# Minibinder edits against a Cwf19-like C-terminal domain-containing protein

The binder covers a patch of loops and helices, with a mix of nonpolar, polar and charged side chains, on a Cwf19-like C-terminal domain-containing protein from Gammaproteobacteria. All structures and outcomes here are computed, and none is confirmed by experiment.

Target sequence, possibly one domain of the protein: MEKNNCNICIELAGDLEQIEYRDYGELVKHGKNVLMETRGFCVIPSFGPLDKSHVMIVPKKHVNSFALIEGELKGEVEFIIDALSDYYLERFKERLFFFESGAGSSCDHSGGCIVHAHIHCVASTDRFESLLSMECSLTKVDDDTLFDTTHGYIWFRNENGDAYYCNRPLLPSQFLRYLYLISKNVNKRWNWRRDINIKEIGSVISAYSGLNI

Starting minibinder, 92 residues: MSEERREKLKAIERVLRHLEMGLRVPEYDPEHREEYMRVAREALRLIGISEEIIEEALEKAENMFRVRFEEGDPEKLERLKQDFLDFVRGQV

The two are predicted to dock like this:
Amino acid sequence: MEKNNCNICIELAGDLEQIEYRDYGELVKHGKNVLMETRGFCVIPSFGPLDKSHVMIVPKKHVNSFALIEGELKGEVEFIIDALSDYYLERFKERLFFFESGAGSSCDHSGGCIVHAHIHCVASTDRFESLLSMECSLTKVDDDTLFDTTHGYIWFRNENGDAYYCNRPLLPSQFLRYLYLISKNVNKRWNWRRDINIKEIGSVISAYSGLNI
Amino acid sequence: MSEERREKLKAIERVLRHLEMGLRVPEYDPEHREEYMRVAREALRLIGISEEIIEEALEKAENMFRVRFEEGDPEKLERLKQDFLDFVRGQV
């Protein structure tokens, strides 16, 4: 672990003394926060979940973005994405899509961002992809893709499994969370720093209770 | 109109939408306001607007935040948004 003040590192280490939110600390104490675990990754609920589907794929190792993850571990990410998608489709008859606001080494794309890499997983919406395309020029990911690990990037995988990216997107902090709520026509708080919403976190844990770890 | 100009006009509209994200919060947040201003500055640079014009555009954006959180005048805020768009569009 690189840093004692990284909230995700603290959570994954189970360092209950450093967990800021007591009710969430109780979930961590009993392992309720880890919905799936592989050698290199965990699936945990998002703080301030956008709906009951909202989890994050996080590396156990502290790195800024998934662009810094080595090749063998990328196969684990693909396995986790498939497992989450299959589970959610079976239980709720809904598909998922995934996105990352990959932090650059300067953190220039969003002030106050979480510097520990995380991929958001949420139930797909009809409008999100088209709305995102209005904000940045999406390019299809291929084997030659180079993500901008200095200035940051956006990565998006739609419900059909097609992945796109945009380097140096020049978007404000937490913009994709805001955009997702617009795509649902939901008047809901998008800024998790104001409210982690422990009750919604409980709904996420319940929604994924059947996921085979 | 040229494709290049059309893309620049779209970029200007995105800048306003990003500023509107900061205007919609229930309480004034000076740190997020600084982030919105920084992102707007960089976006305007990328489409070729001079630093002198960027500073004027950001003063208009600053006035939007002042009117939203200090005056609470929604009609004036909408006029300021349109003034921002007209001003910046006139530069491309």

Each mutant is made from, and compared with, the working design, meaning the best one so far. At first this is the starting minibinder, which has no reliable placement on the target.

## H32F, E35D and R38S

Predicted affinity goes up with H32F, E35D and R38S, all in helix 2. The binder now takes a defined position, with Phe32 against target Gln174, Asp35 grazing target Pro172, and Ser38 lacking a consistent partner. The phenyl ring may supply useful packing, but this mutant cannot separate the three edits. All are carried forward.

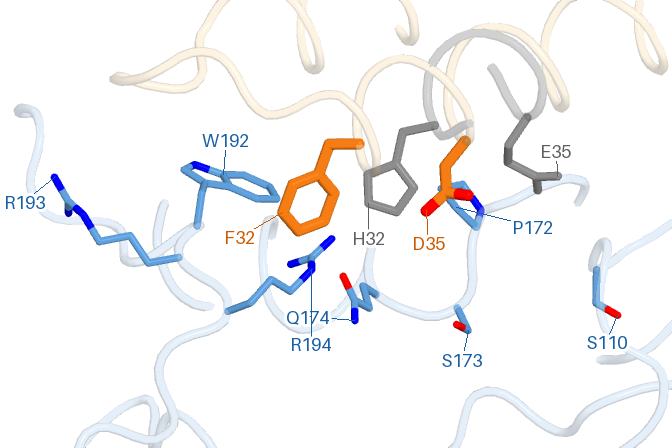
E35D and H32F near target Pro172, Ser173 and Gln174, with old side chains gray, new ones orange and target residues blue. In every panel, a dashed line is a polar contact in that particular model; the description keeps to bonds found in a majority of the models.

## R14K, H18R and E31P

The R14K, H18R, E31P mutant should bind about as well as the working design. In helix 1, Arg14 hydrogen-bonds to the backbone of target Glu135 and Pro169, whereas Lys14 only brushes Glu135. Arg18 replaces the His18 hydrogen bond to target Glu135 with a salt bridge, rests on target Leu171, and bonds to the target backbone at Glu135, Pro169 and Leu170. An arginine one helical turn along thus appears to take over the job of Arg14. Binder position 31 stays out of the interface. The edits are not kept.

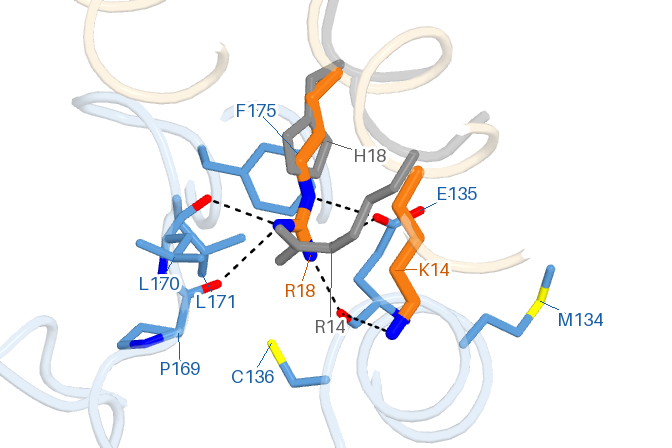
H18R and R14K with target Glu135, Pro169, Leu170 and Leu171.

## S38R

Relative to the working design, S38R makes the modelled interaction neither stronger nor weaker. Neither side chain keeps hold of the target from this helix 2 position. Since restoring the original arginine costs nothing evident, the earlier gain probably comes from H32F, E35D or both. The binder keeps Ser38.

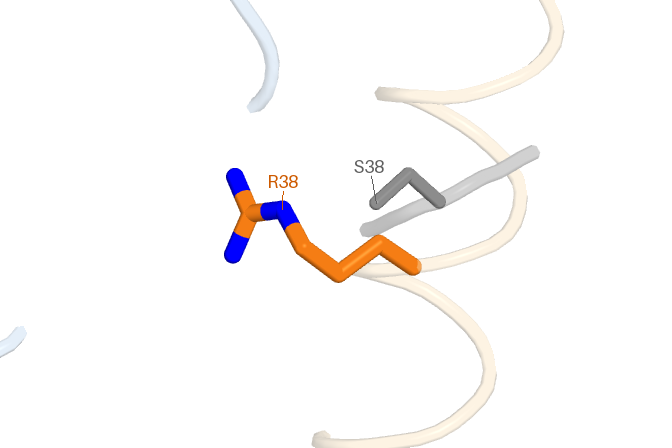
S38R, with no target residue near enough to draw.

## R14W, E31K and F32R

R14W, E31K and F32R likely make a far poorer binder than the working design. The mutant cannot be placed reliably, so its contacts are unknown. Tryptophan is unlikely to reproduce the hydrogen bonds from Arg14 to the target backbone, and Phe32 is no longer there to meet target Gln174. The helix 2 edits also add positive charge near target arginines. Any of these could contribute, and all are dropped.

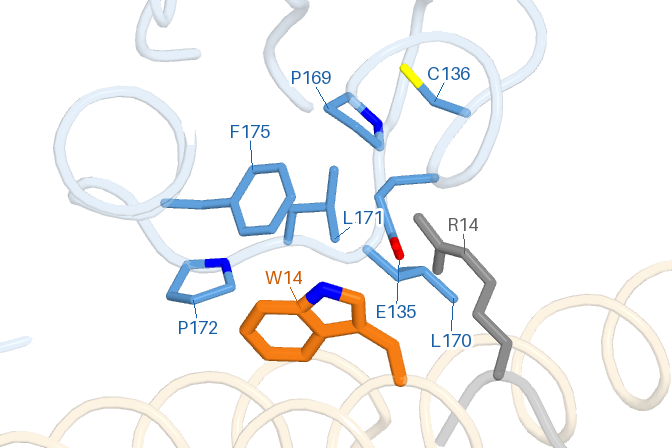
R14W with target Glu135, Pro169, Leu171 and Phe175.

## P26W, Y36W and V39S

In the prediction, P26W, Y36W and V39S seem to disfavor complex formation. In the working design, helix 2 sets Tyr36 on target Pro172 and Val39 on target Leu170, Leu171 and Pro172. The mutant docks differently, with Trp36 on target Tyr178 and Ser39 on target Trp190, while binder loop position 26 remains unengaged. A small polar serine plausibly grips the nonpolar stretch less well than valine, though the bulk of Trp36 may also drive the shift. The working design stands.

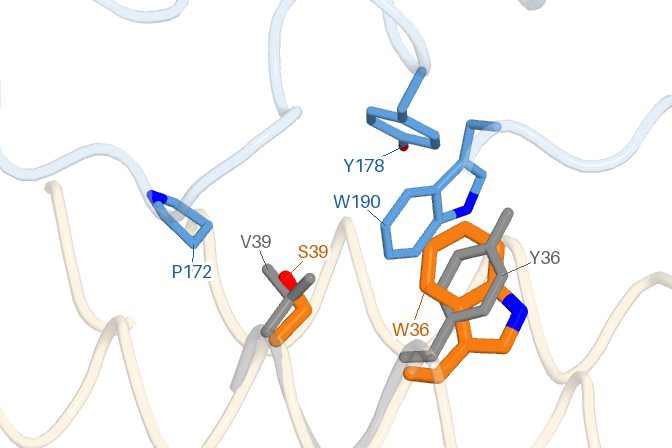
V39S and Y36W with target Pro172, Tyr178 and Trp190, the old binder overlaid on the new pose.

## D35W

With D35W, predicted binding gets much worse. Asp35 in helix 2 makes only glancing contact with target Pro172, yet with tryptophan there the binder has no dependable position. The large indole probably does not fit beside this target loop. The edit is discarded.

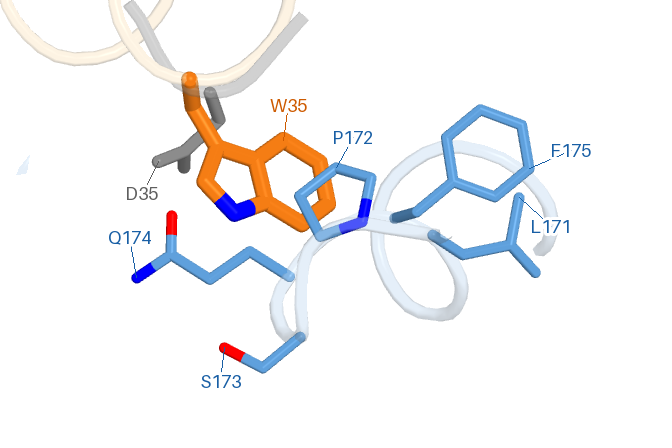
D35W overlaid on the earlier pose, with target Pro172, Ser173 and Gln174.

## R24P, E31R and Y36F

Predicted affinity falls sharply with R24P, E31R and Y36F. Beforehand, Arg24 skims target Tyr178, Tyr36 lies on target Pro172, and Glu31 has no regular partner. Afterwards no trustworthy complex emerges. Proline lacks a backbone NH and may distort the end of helix 1, but the charge reversal and the lost tyrosine hydroxyl are also candidates. None is retained.

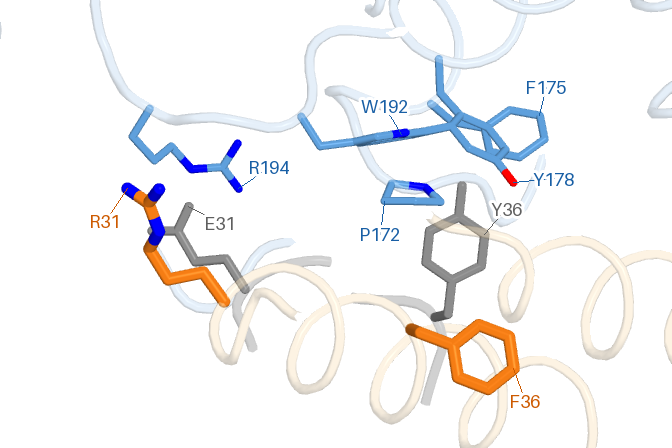
E31R and Y36F overlaid on the earlier pose, with target Pro172, Tyr178 and Arg194.

## E27K, D29L and E31L

The E27K, D29L, E31L mutant is expected to bind far less avidly than the working design. Of the original residues, only Asp29 in the binder loop reaches the target, lightly, at Arg194. The contacts therefore do not explain why the mutant loses its defined placement. Charge may, since removing three acids and adding a lysine should reduce attraction to target Arg189, Arg193 and Arg194. The acids stay.

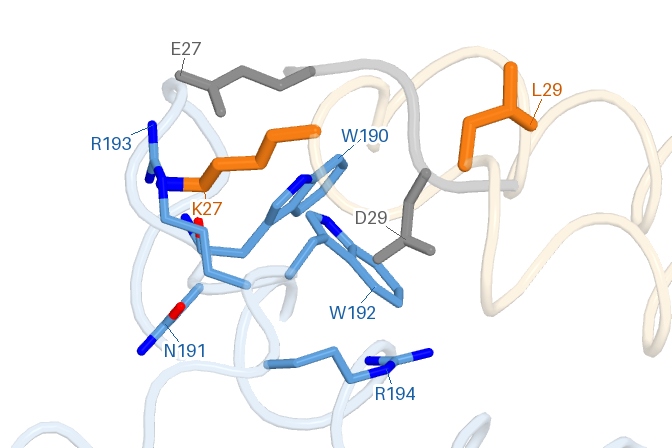
D29L and E27K overlaid on the earlier pose, with target Asn191, Arg193 and Arg194.

## V25D

Relative to the working design, V25D makes the modelled interaction much stronger. Val25, in the loop after helix 1, leans on target Trp190. Aspartate preserves that contact and adds a salt bridge to target Arg194, which probably accounts for the gain: a similarly short side chain now complements a nearby positive charge.

The rest of the interface adjusts. Binder His18 gains packing with target Phe175, and binder Met21 with target Pro172. Binder Arg14 trades its hydrogen bonds to the target backbone for packing against Glu135, while binder Leu46 leaves target Arg168. V25D joins the working design.

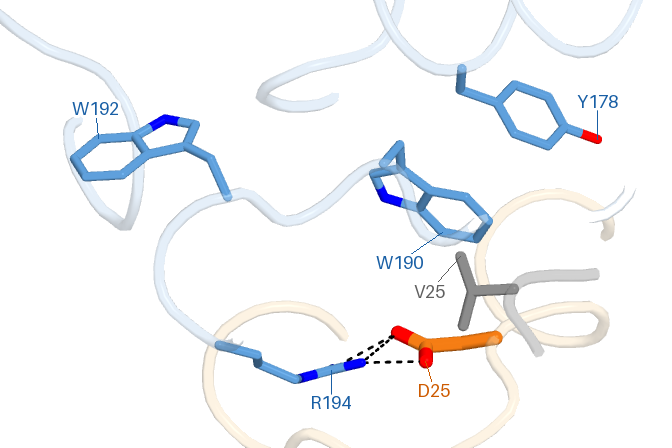
V25D with target Tyr178, Trp190 and Arg194.

## P26D, F32E and D35E

P26D, F32E and D35E give a binder predicted to outperform the working design. Pro26 only grazes target Arg189, whereas Asp26 forms a salt bridge with it. Phe32, by now resting on target Asn191, becomes a glutamate that hydrogen-bonds to that residue and pairs with target Arg194. Glu35 keeps the hydrogen bonds that Asp35 now makes to the side chain and backbone of target Ser173, and adds packing there.

Elsewhere, binder Asp25 gains a hydrogen bond to target Asn191, Glu42 a salt bridge to target Arg168, and Leu46 contact with target Leu170. Binder Asp29 loses its salt bridge to target Arg194. Better charge matching is a reasonable explanation, though no single edit can be credited. All three are carried forward.

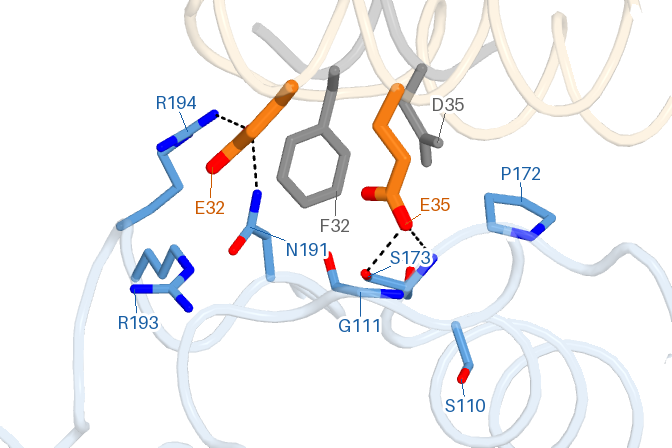
F32E and D35E with target Ser173, Asn191 and Arg194.

## H18M, M21I and V39D

As modelled, H18M, M21I and V39D seem to disfavor the complex strongly. Binder His18 hydrogen-bonds to target Glu135 and lies against Leu171, Pro172 and Phe175; methionine retains only Pro172 and Phe175. Binder Met21 nestles among target Pro172, Gln174, Phe175, Tyr178 and Trp190; isoleucine reaches only Tyr178. The binder sits differently, with Asp39 on target Trp190, away from the leucines that Val39 covers. A carboxylate is costly to bury, and branched isoleucine lacks methionine's reach, so the nonpolar center is probably disturbed in several ways. The edits are dropped.

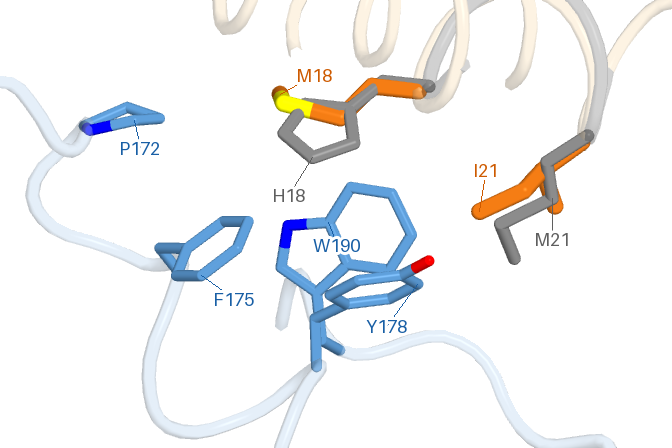
M21I and H18M with target Pro172, Phe175, Tyr178 and Trp190, the old binder overlaid on the new pose.

## M21N

With M21N alone, computed binding gets worse. Asn21 still meets target Phe175, Tyr178 and Trp190 but loses Pro172 and Gln174. The shorter, polar amide presumably fills this aromatic hollow less well than a flexible, nonpolar methionine. The binder keeps Met21.

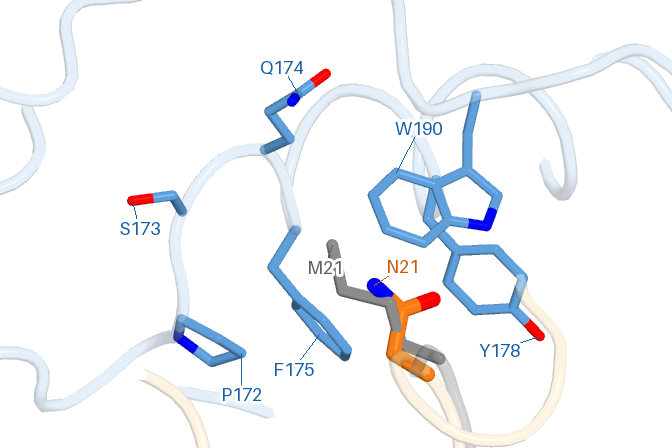
M21N with target Pro172, Gln174, Phe175, Tyr178 and Trp190.

## E27T, E35R and E42K

Predicted affinity goes down with E27T, E35R and E42K. Thr27 retains the packing and backbone hydrogen bond that Glu27 now has with target Arg194. Arg35 loses the bonds to target Ser173 and brings a positive charge close to target Arg193. Lys42 still lies on target Leu170 but has no salt bridge to target Arg168, and binder Leu46 slips off Leu170. The two charge reversals look the likelier causes, though neither is tested alone. The working design is unchanged.

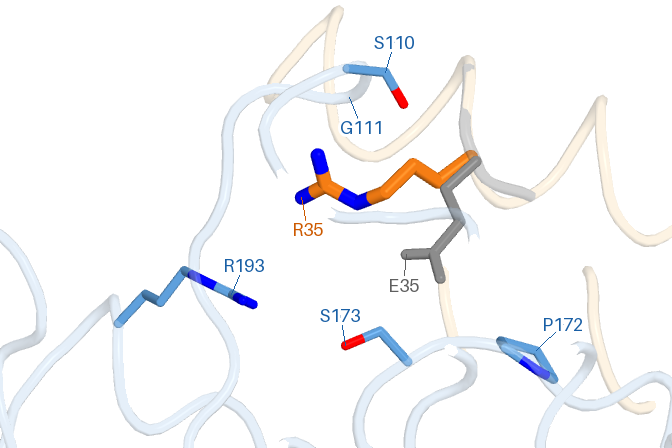
E35R with target Pro172, Ser173 and Arg193.

## M21R, E32H and A43L

The M21R, E32H, A43L mutant is predicted to bind far more weakly than the working design. It has no credible docking position, so any reason rests on the old contacts. Arg21 would put charge into the hollow that methionine fills, and His32 gives up the acid paired with target Arg194. Leu43 may crowd target Leu170, which alanine just reaches. None is adopted.

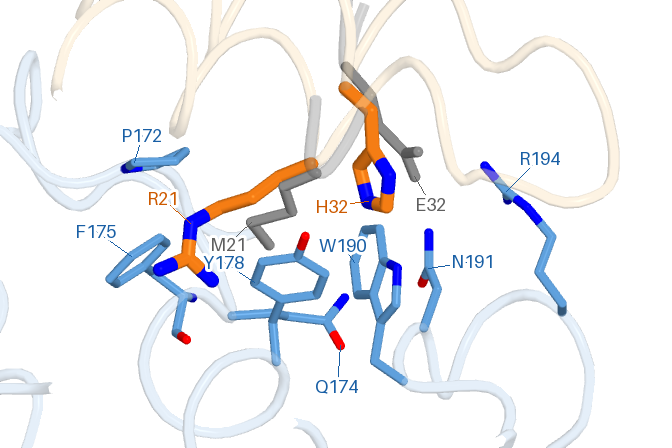
M21R and E32H overlaid on the earlier pose, with target Phe175, Trp190, Asn191 and Arg194.

## R14L, D29Y and E42F

Relative to the working design, R14L, D29Y and E42F make the computed interaction much weaker. Before the edits, Arg14 rests on target Glu135, Asp29 brushes target Arg194, and Glu42 pairs with target Arg168 while covering Leu170. The mutant's position is too uncertain to assign contacts. Each edit removes a charge facing an opposite one, which suggests that hydrophobic bulk is a poor substitute around this rim. The edits are set aside.

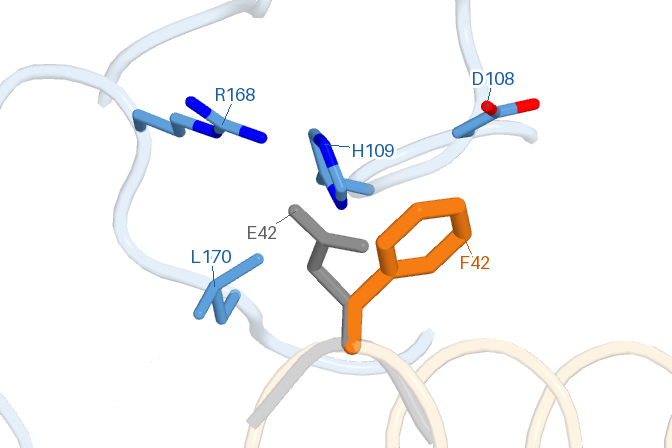
E42F overlaid on the earlier pose, with target Arg168 and Leu170.

## E35Q

E35Q gives a binder expected to be on par with the working design. Gln35 keeps the hydrogen bond to the backbone of target Ser173, loses the one to its side chain, and shifts its packing to target Pro172. Binder Asp25 also gains packing with target Asn191. Position 35 thus seems to need a modestly sized hydrogen-bonding group more than a negative charge. The binder keeps Glu35.

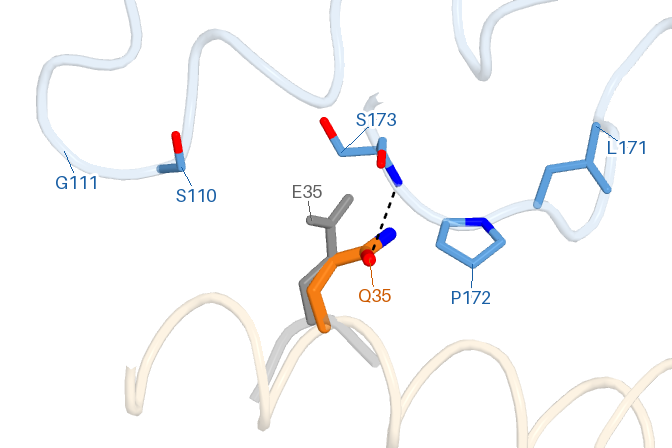
E35Q with target Leu171, Pro172 and Ser173.

## M21Y, D25Q and E32A

In the prediction, M21Y, D25Q and E32A seem to disfavor complex formation heavily. Tyr21 keeps most of methionine's packing and adds hydrogen bonds to target Trp190 and the backbone of target Ser173 and Gln174. However, Gln25 only skims target Trp190 and Asn191, and Ala32 has no lasting contact. Both positions lose their bonds to target Asn191 and Arg194. Those losses probably dominate, and the effect of tyrosine alone remains unknown. The edits are not kept.

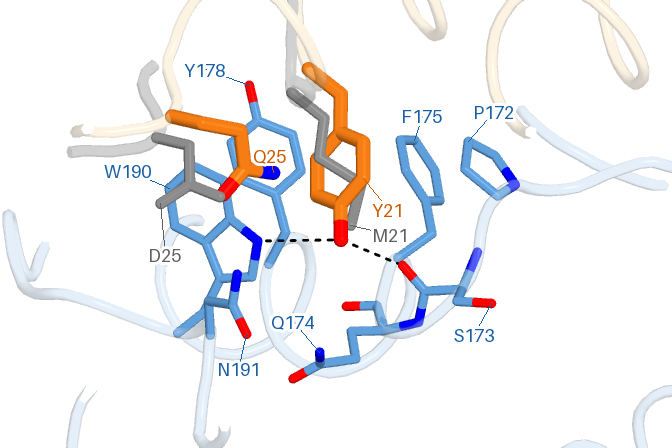
M21Y and D25Q with target Ser173, Gln174, Trp190 and Asn191.

## V25D, P26D, H32E and R38S together

The best design overall is the one reached with P26D, F32E and D35E. It has a confidently modelled interface and is predicted to bind far better than the start. Its net edits are V25D, P26D, H32E and R38S, with position 35 back at glutamate.

Final sequence: MSEERREKLKAIERVLRHLEMGLRDDEYDPEEREEYMSVAREALRLIGISEEIIEEALEKAENMFRVRFEEGDPEKLERLKQDFLDFVRGQV

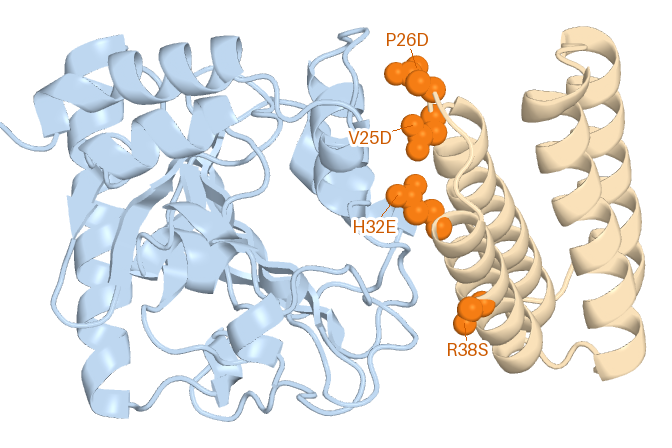
The whole final complex, with the target pale blue, the binder pale orange, and side chains that differ from the start as orange spheres.

## What this target wants from a binder

The predictions favor a close-fitting, largely nonpolar center. Binder Met21 fills the hollow lined by target Pro172, Phe175, Tyr178 and Trp190, while binder Tyr36, Val39 and Leu46 cover the target stretch from Leu170 to Pro172. Helix 1 adds hydrogen-bond donors and positive charge: His18 and Arg17 engage target Glu135, Arg14 rests against it, and Arg24 bonds to target Tyr178.

Opposite the target's arginines, the predictions favor acids. Binder Asp25, paired with target Arg194, has the clearest support. Glu32 shares that partner, Asp26 meets target Arg189, and Glu42 meets target Arg168, though these are only tested in combinations. Binder position 35 accepts glutamate or glutamine beside target Ser173, and position 38 tolerates serine or arginine.

Single edits argue against a short polar residue at binder position 21 and a bulky aromatic at 35. With less certainty, combined edits argue against polar residues at 39, proline at 24, hydrophobic replacements at 14, and stripping or reversing the negative charge of the loop and helix 2.